Side-chain replacements in a minibinder against YbeY

The target is the endoribonuclease YbeY from Alphaproteobacteria.

Target sequence: MSVDLIMEDARWKTLDLMQIVNNAFNATLWQLNLKSENFICCVLACSNNKIKDLNIQFRGKNTYTNVLSFPSKVKLHEVKNRSKSESYVEPYELGDIAIAYEVCENEAASSQIEFEDHVCHLIIHSVLHLLGYDHEEEKNASEMEKIEVQVLANLGIDDPYM

Starting minibinder sequence: GLSDLTDEAFMEYLAIFRHFRKFEFIARDHPDDEEIQALYREALEIFQDFLEAFENGELSNGAEQYEAVADRLEAIQERAKEIARSR

Predicted structure:
């Protein structure tokens, strides 16, 4: 897995964010029986102001948010069906993730969750979105949450939904 | 810094990383192909020069310079894909 971590906000340096992101990506893809070495992704670790600008540009919403996910053309069905010989053609572009420092810090504090654990959960959540999972329907949301809990448990992180 | 880039320049900045990483996959899969490896060395130099110029504040905030780097890396990547498919 090649993950490019771009730090727009220096406060993110208070975490070992590359380690958190790599663990979240690798554990999620492993849980789904996907080979992480075949994926590329970019993570923008930014401020509320930057994520609001992106939210306006791509979603037309003038609000802050904790994460934004920008999927590429990769579909989960296509990824699961690729063979070893196809790995030399192109990697799968998972897409891009933006994560906002202030919203995530406030959410972790409000929920009495460790900041690093909350960030890890949000990255796992974003990866599932980039792979085509959604939570618009109650049943789909429940399936997605089950995967998130399993991945977090494999990383030694308590169930955030309990 | 990144906060000063126009929206278009920011998207081209991200594209530079994607094109370079896609090339790394081709080069990884063809370690003994001298033509592909020469293209990879060219791409690596372009990417490293870009990173240095950006860190040193030598690039403008508009999209033109970022688009030029992204286009160069994409062209090299496409050439390497053609060679790999012909093998």
């Amino acid at each position: 897995m090649s993950v490019d971590l771009i730090m727009e906000d220096a406060r993110w340096k208070t975490l070992d964010l590359m380690q958190i992101v790599n663990n979240a990506f690798n554990a999620t893809l492993w849980q789904l029986n996907l080979k992480s070495e075949n994926f590329i992704c970019c993570v923008l670790a930014c401020s509320n102001n930057k994520i609001k600008d992106l939210n306006i540009q791509f979603r037309g919403k003038n609000t802050y948010t904790n994460v934004l996910s920008f999927p590429s053309k990769v579909k989960l069905h296509e990824v699961k069906n690729r063979s070893k010989s196809e790995s030399y053609v192109e990697p799968y572009e998972l897409g891009d993730i933006a994560i906002a420092y202030e919203v995530c810090e406030n959410e972790a504090a409000s929920s009495q969750i460790e900041f690093e654990d909350h960030v890890c959960h949000l990255i796992i959540h974003s990866v599932l979105h980039l792979l085509g999972y959604d939570h618009e329907e109650e049943k789909n949301a429940s399936e997605m949450e089950k995967i998130e809990v399993q991945v977090l448990a494999n990383l030694g992180i308590d169930d955030p939904y309990m | 810094g990144l906060s000063d880039l126009t929206d278009e320049a920011f998207m081209e900045y991200l594209a530079i990383f994607r094109h370079f990483r896609k090339f790394e996959f081709i080069a990884r899969d063809h370690p003994d192909d001298e033509e592909i490896q020469a293209l990879y060395r060219e791409a690596l130099e372009i990417f490293q020069d870009f990173l240095e110029a950006f860190e040193n504040g030598e690039l403008s905030n508009g999209a033109e310079q970022y688009e030029a780097v992204a286009d160069r890396l994409e062209a090299i990547q496409e050439r390497a894909k053609e060679i790999a498919r012909s093998r």

Every structure and every effect on binding described here is computed, with no experiment behind it.

1. What does Phe25Arg do to the starting design? Phe25, on the binder's first helix, rests against the target's Glu37, Asn38, Ile40 and Pro91. Prediction: the replacement is expected to hurt. This candidate cannot be placed reliably on the target, so there are no new contacts to interpret. A flexible, charged side chain may be a poor substitute for an aromatic ring beside the nonpolar Ile40 and Pro91. The starting design remains the running best.

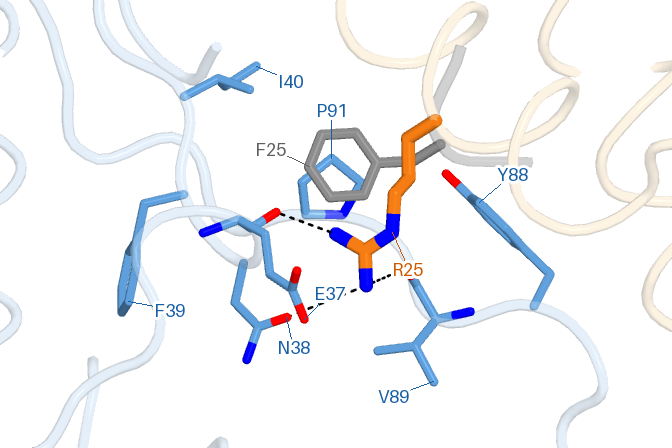
Phe25Arg, with the old side chain in gray, the new one in orange and target residues including Glu37, Asn38, Ile40 and Pro91 in blue. These views use one predicted model apiece and draw its polar contacts as dashes; the text goes by what most predictions agree on, which may be fewer bonds.

2. How does Leu2Arg fare? Leu2 lies in the loop at the binder's N-terminus and touches the target's Glu8. Prediction: the candidate underperforms in silico and is set aside. An arginine near a glutamate looks attractive on paper, but the modelled complex is too uncertain to show whether they pair, and the cause of the loss stays open.

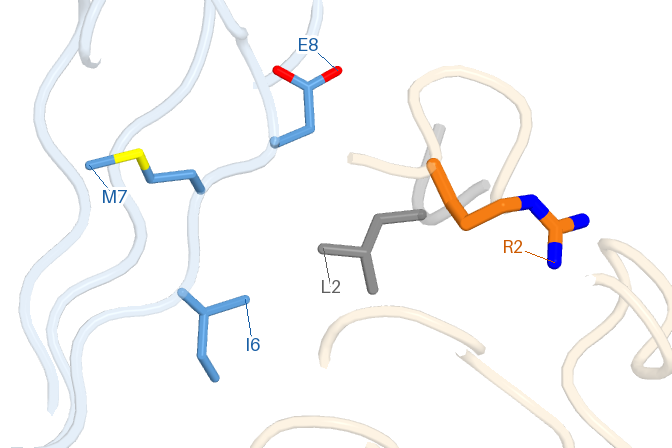
Leu2Arg beside the target's Ile6, Met7 and Glu8.

3. What happens with Phe10Ile? The ring of Phe10, on the binder's first helix, lies against the target's Leu44, Lys50 and Leu54. Prediction: computed affinity is much higher, and this candidate becomes the running best. Ile10 touches only Leu44, but the binder's N-terminal loop gains hydrogen bonds, from Ser3 to the side chain and backbone of the target's Glu8, and from the Leu5 backbone to the target's Lys50. Meanwhile the binder's Phe17 loses contact with the target's Ile6, and its Arg28 loses a hydrogen bond to the backbone of the target's Glu37. A plausible reading is that a compact aliphatic side chain fits here better than a ring and lets the nearby loop settle onto the target.

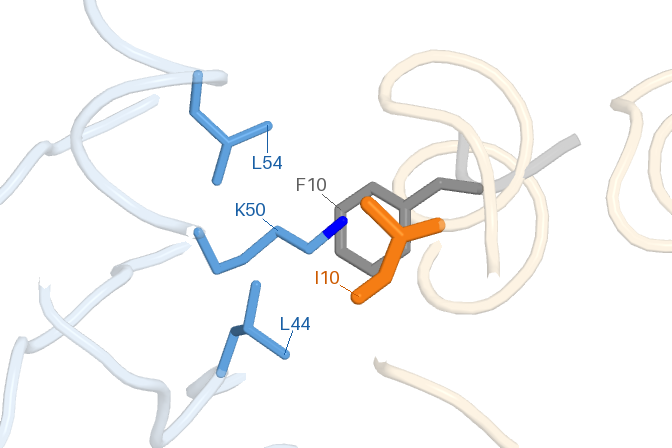
Phe10Ile with the target's Leu44, Lys50 and Leu54.

4. With Ile10 in place, what is the effect of Asp7Ala? Asp7, early in the binder's first helix, contacts the target's Asp53, Leu54 and Gln57, which puts two negative charges close together. Prediction: the replacement is expected to strengthen binding, and it joins the running best. Ala7 still touches Leu54 and Gln57, so the likely benefit is relief from repulsion by Asp53. Nearby, the binder's Glu8 and Met11 come to rest on the target's Gln57 and Leu54, respectively. The binder's Ser3 gives up its hydrogen bond to the backbone of the target's Glu8, while its own backbone gains one to the target's Lys50.

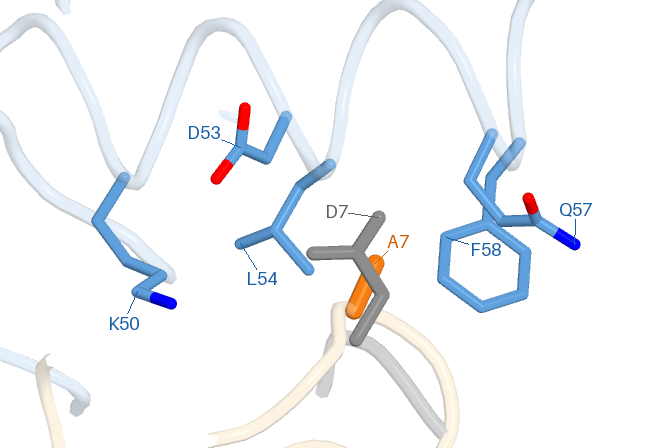
Asp7Ala among the target's Lys50, Asp53, Leu54, Gln57 and Phe58.

5. What comes of reversing a charge with Asp29Arg? Asp29, at the far end of the binder's first helix, only grazes the target's Val89. Prediction: modelled affinity is about the same, so Asp29 stays. Arg29 leans on the target's Tyr88, and the binder's Arg85 picks up a contact with Val89. The new charge finds no salt-bridge partner, and these peripheral contacts seem to add little.

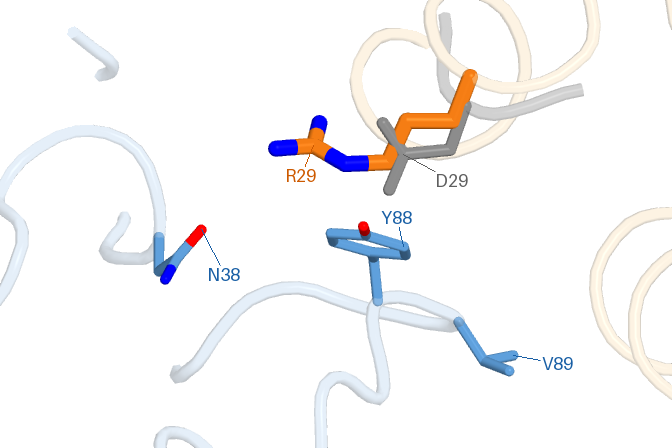
Asp29Arg near the target's Asn38, Tyr88 and Val89.

6. How does Arg21Leu compare with the running best? Arg21, on the binder's first helix, lies against the target's Asp4 and Ile40 and forms a salt bridge with Asp4. Prediction: computed affinity is lower, and the arginine is kept. Leu21 touches both of the same residues but cannot pair with the carboxylate, which probably explains the drop. Elsewhere, the binder's Phe25 gains contact with Ile40, and its Leu14 parts from the target's Cys42.

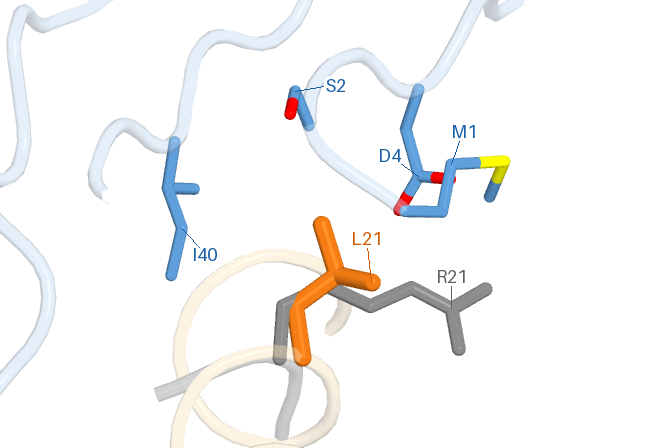
Arg21Leu with the target's Met1, Ser2, Asp4 and Ile40.

7. What does Glu8Phe change? The binder's Glu8, on the first helix, sits against the target's Gln57 and hydrogen-bonds to it. Prediction: the candidate is roughly level with the running best in silico and is not carried forward. Phe8 loses the hydrogen bond but lays its ring against the target's Gln57 and Phe58. The added nonpolar contact may simply offset the polar one that is lost.

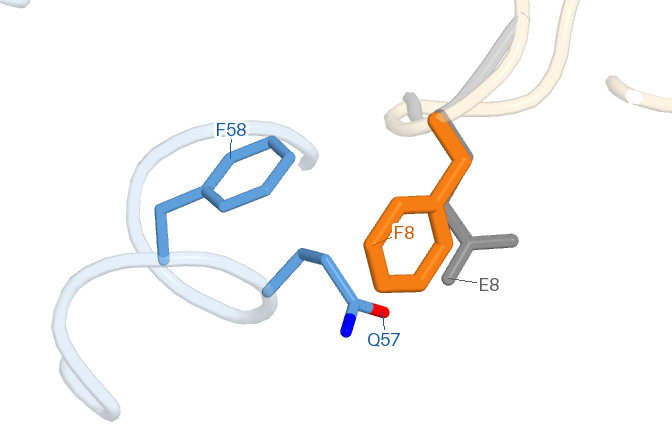
Glu8Phe on the binder, next to the target's Gln57 and Phe58.

8. What about an aromatic side chain at binder position 21, Arg21Tyr? The arginine in question bridges to the target's Asp4 and also touches Ile40. Prediction: tyrosine is expected to weaken binding, so the running best stands. Tyr21 contacts Asp4 without a salt bridge and no longer reaches Ile40. The binder's Leu2, Leu14 and Lys22 also lose their respective interactions with the target's Ile6, Cys42 and Glu90, and the binder's Arg85 comes close to the like-charged target residue Arg82. These shifts may contribute, but leucine and tyrosine both lack the charge that pairs with Asp4, which suggests that the pairing matters.

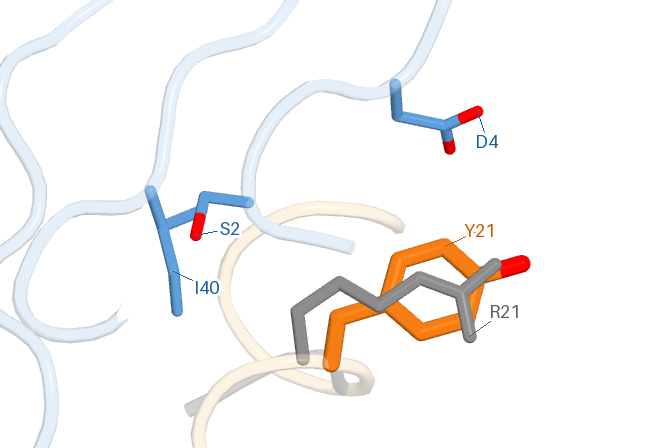
Arg21Tyr beside the target's Ser2, Asp4 and Ile40.

9. How does the design respond to Arg18Ala? Arg18, midway along the binder's first helix, contacts the target's Ile40, Cys42, Gly95 and Asp96 and makes salt bridges with Glu93 and Asp96. Prediction: computed affinity hardly moves, and the running best retains Arg18. Ala18 only brushes Ile40, Cys42 and Glu93, and the salt bridge from the binder's Lys22 to the target's Glu90 disappears too. The contacts do not explain why so much can go at so little cost. One possibility is that stripping water from these charges costs about as much as pairing them returns.

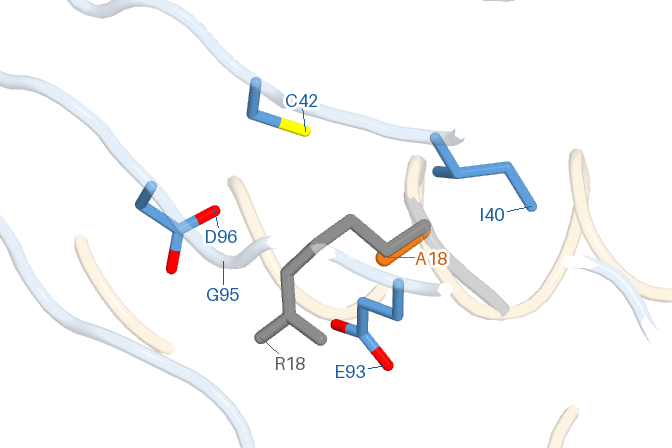
Arg18Ala with the target's Ile40, Cys42, Glu93, Gly95 and Asp96.

10. Where does Ile10His lead? In the running best, the binder's Ile10 nestles against the target's Leu44 and Lys50. Prediction: this candidate underperforms in silico, and isoleucine stays. His10 keeps both contacts, reaches the target's Glu8 and hydrogen-bonds to Lys50, while the binder's Phe25 loses touch with the target's Asn38. Both histidine and phenylalanine trail isoleucine despite their wider reach, so the surface around Leu44 appears to prefer a compact aliphatic group to a ring.

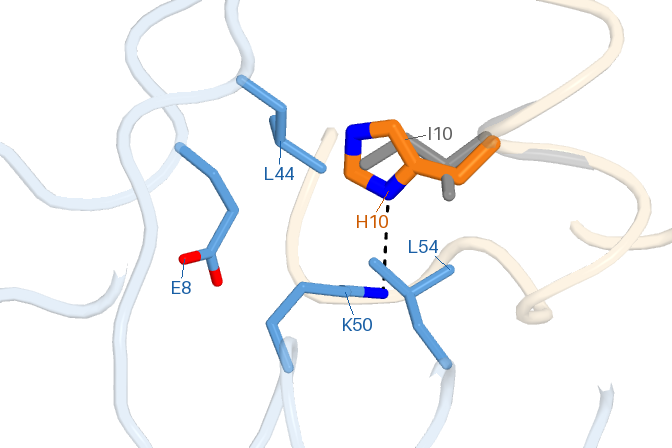
Ile10His among the target's Glu8, Leu44, Lys50 and Leu54.

11. What follows from Ala7Pro? The binder's Ala7 touches the target's Leu54 and Gln57. Prediction: the replacement is expected neither to help nor to hurt, and Ala7 is kept. Pro7 contacts the target's Asp53 and Gln57, and the binder's Phe25 adds contacts with the target's Glu37 and Ile40. Proline is often tolerated near the start of a helix. Like alanine, it is small and uncharged, which fits the idea that the earlier gain came from removing a negative charge beside Asp53.

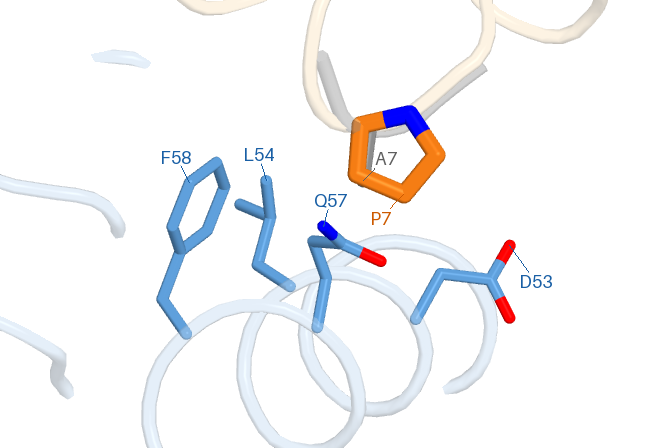
Ala7Pro near the target's Asp53, Leu54, Gln57 and Phe58.

12. What is the result of Lys22Ala? Lys22, on the binder's first helix, stretches across the target's Ile40, Pro91 and Glu93 and forms a salt bridge with Glu90. Prediction: the candidate outperforms the running best in silico and takes its place. Ala22 still touches Pro91 and Glu93. The binder's His19 now hydrogen-bonds to Glu93, and its Phe25 gains contacts with the target's Ser2 and Ile40. The gain comes even though Glu90 loses its salt bridges to both Lys22 and Lys81, the latter on the binder's third helix. A short side chain may let the neighboring helical turns fit the target more closely.

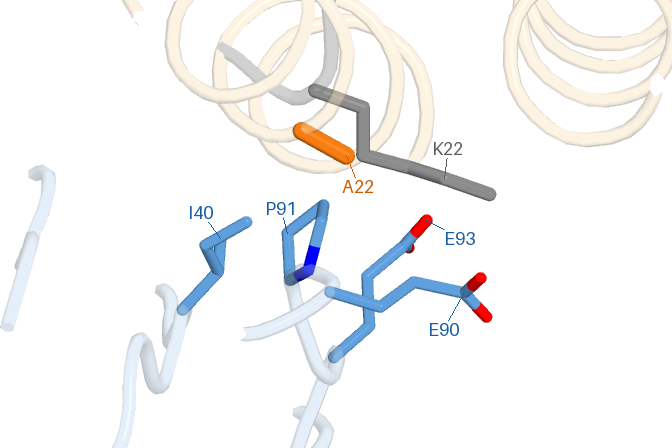
Lys22Ala with the target's Ile40, Glu90, Pro91 and Glu93.

13. With Ala22 carried forward, how does Glu8Tyr perform? The binder's Glu8 still touches and hydrogen-bonds to the target's Gln57. Prediction: modelled binding is essentially unchanged, and the replacement is not adopted. Tyr8 preserves a hydrogen bond to Gln57 and also reaches the target's Phe58. Farther along the helix, the binder's Phe25 trades the target's Ser2 and Ile40 for Val89, and the binder's Asp29 leaves the target's Tyr88. Local gains and distant losses may cancel, or this position may just contribute little.

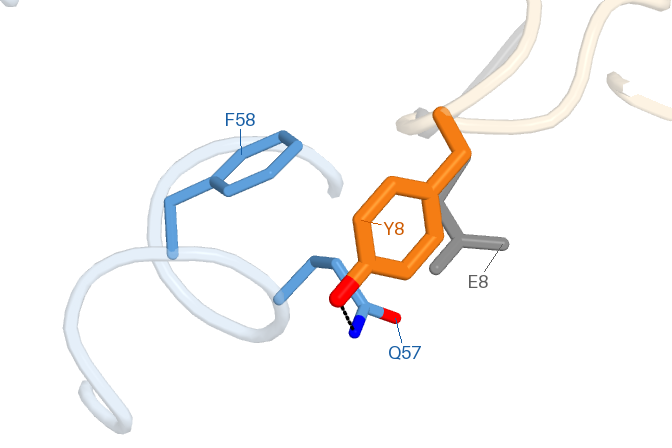
Glu8Tyr on the binder, beside the target's Gln57 and Phe58.

14. What does Glu8His do at the same site? It too replaces the binder glutamate that hydrogen-bonds to the target's Gln57. Prediction: computed affinity stays about where it was, leaving the running best in place. His8 loses the hold on Gln57 and merely skims the target's Phe58. The binder's Phe25 again lets go of the target's Ser2 and Ile40, and the target's Tyr88 contacts the binder's Arg85 instead of Asp29. Since glutamate, phenylalanine, tyrosine and histidine all fare alike, the hydrogen bond to Gln57 looks dispensable.

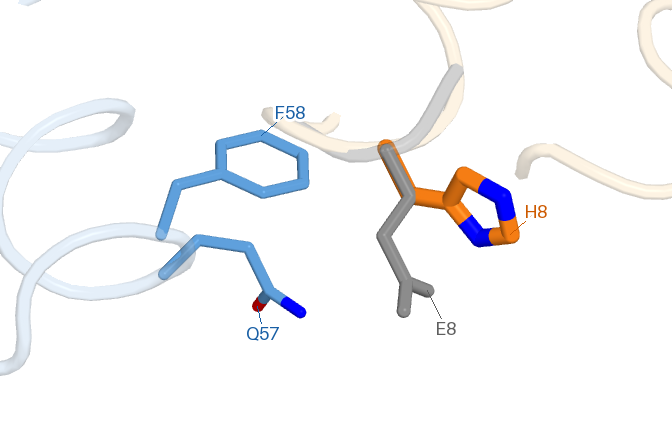
Glu8His on the binder, with the target's Gln57 and Phe58.

15. How does His19Lys play out? His19, on the binder's first helix, hydrogen-bonds to the target's Glu93. Prediction: no appreciable change in binding is expected, so histidine stays. Lys19 lies against Glu93 and forms a salt bridge with it, but the binder's Ala22 loses contact with that glutamate, and its Phe25 parts from the target's Ser2 and Ile40. The new charge pair seems to be worth about as much as the interactions it displaces.

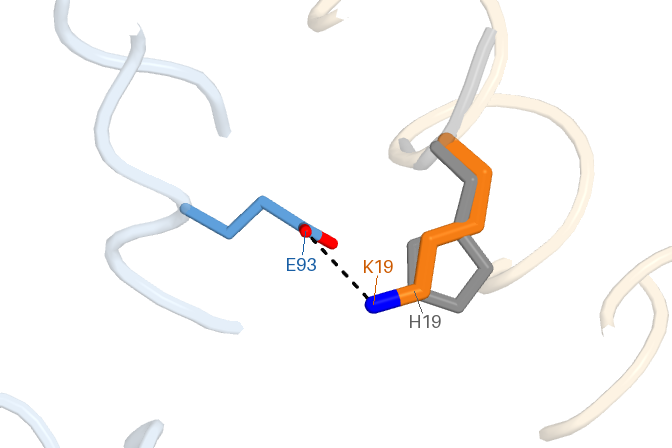
His19Lys next to the target's Glu93.

The best design overall is Asp7Ala + Phe10Ile + Lys22Ala. Its predicted affinity is much higher than that of the starting design, and its interface is modelled with confidence.

Final sequence: GLSDLTAEAIMEYLAIFRHFRAFEFIARDHPDDEEIQALYREALEIFQDFLEAFENGELSNGAEQYEAVADRLEAIQERAKEIARSR

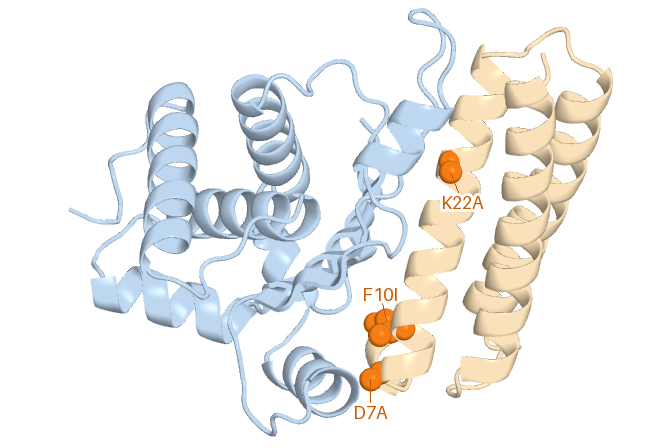
The whole final complex, with the target in pale blue, the binder in pale orange and the replaced side chains Ala7, Ile10 and Ala22 as orange spheres.

So what does YbeY want from a binder? In these models the binder's first helix carries most of the interface, supported by its third helix and by an N-terminal loop that hydrogen-bonds to the target's Glu8 and Lys50. The predictions favor a compact aliphatic side chain at binder position 10, where isoleucine against the target's Leu44 gives the largest gain. They also favor a small, uncharged residue at position 7, beside the target's Asp53, and alanine over lysine at position 22, against the target's Pro91 and Glu93. They support keeping the binder's Arg21 paired with the target's Asp4, and its Phe25 on the target's Ile40 and Pro91.

Binder positions 8, 18, 19 and 29 tolerate the replacements tried, with no predicted gain. The choices to avoid, on this evidence, are aspartate at 7, phenylalanine or histidine at 10, uncharged substitutes for Arg21, and arginine at 2 or 25, although those two arginine candidates offer no reliable structure to say why. Overall, the predictions favor side chains that fit their site and leave room for their neighbors over those that merely add contacts.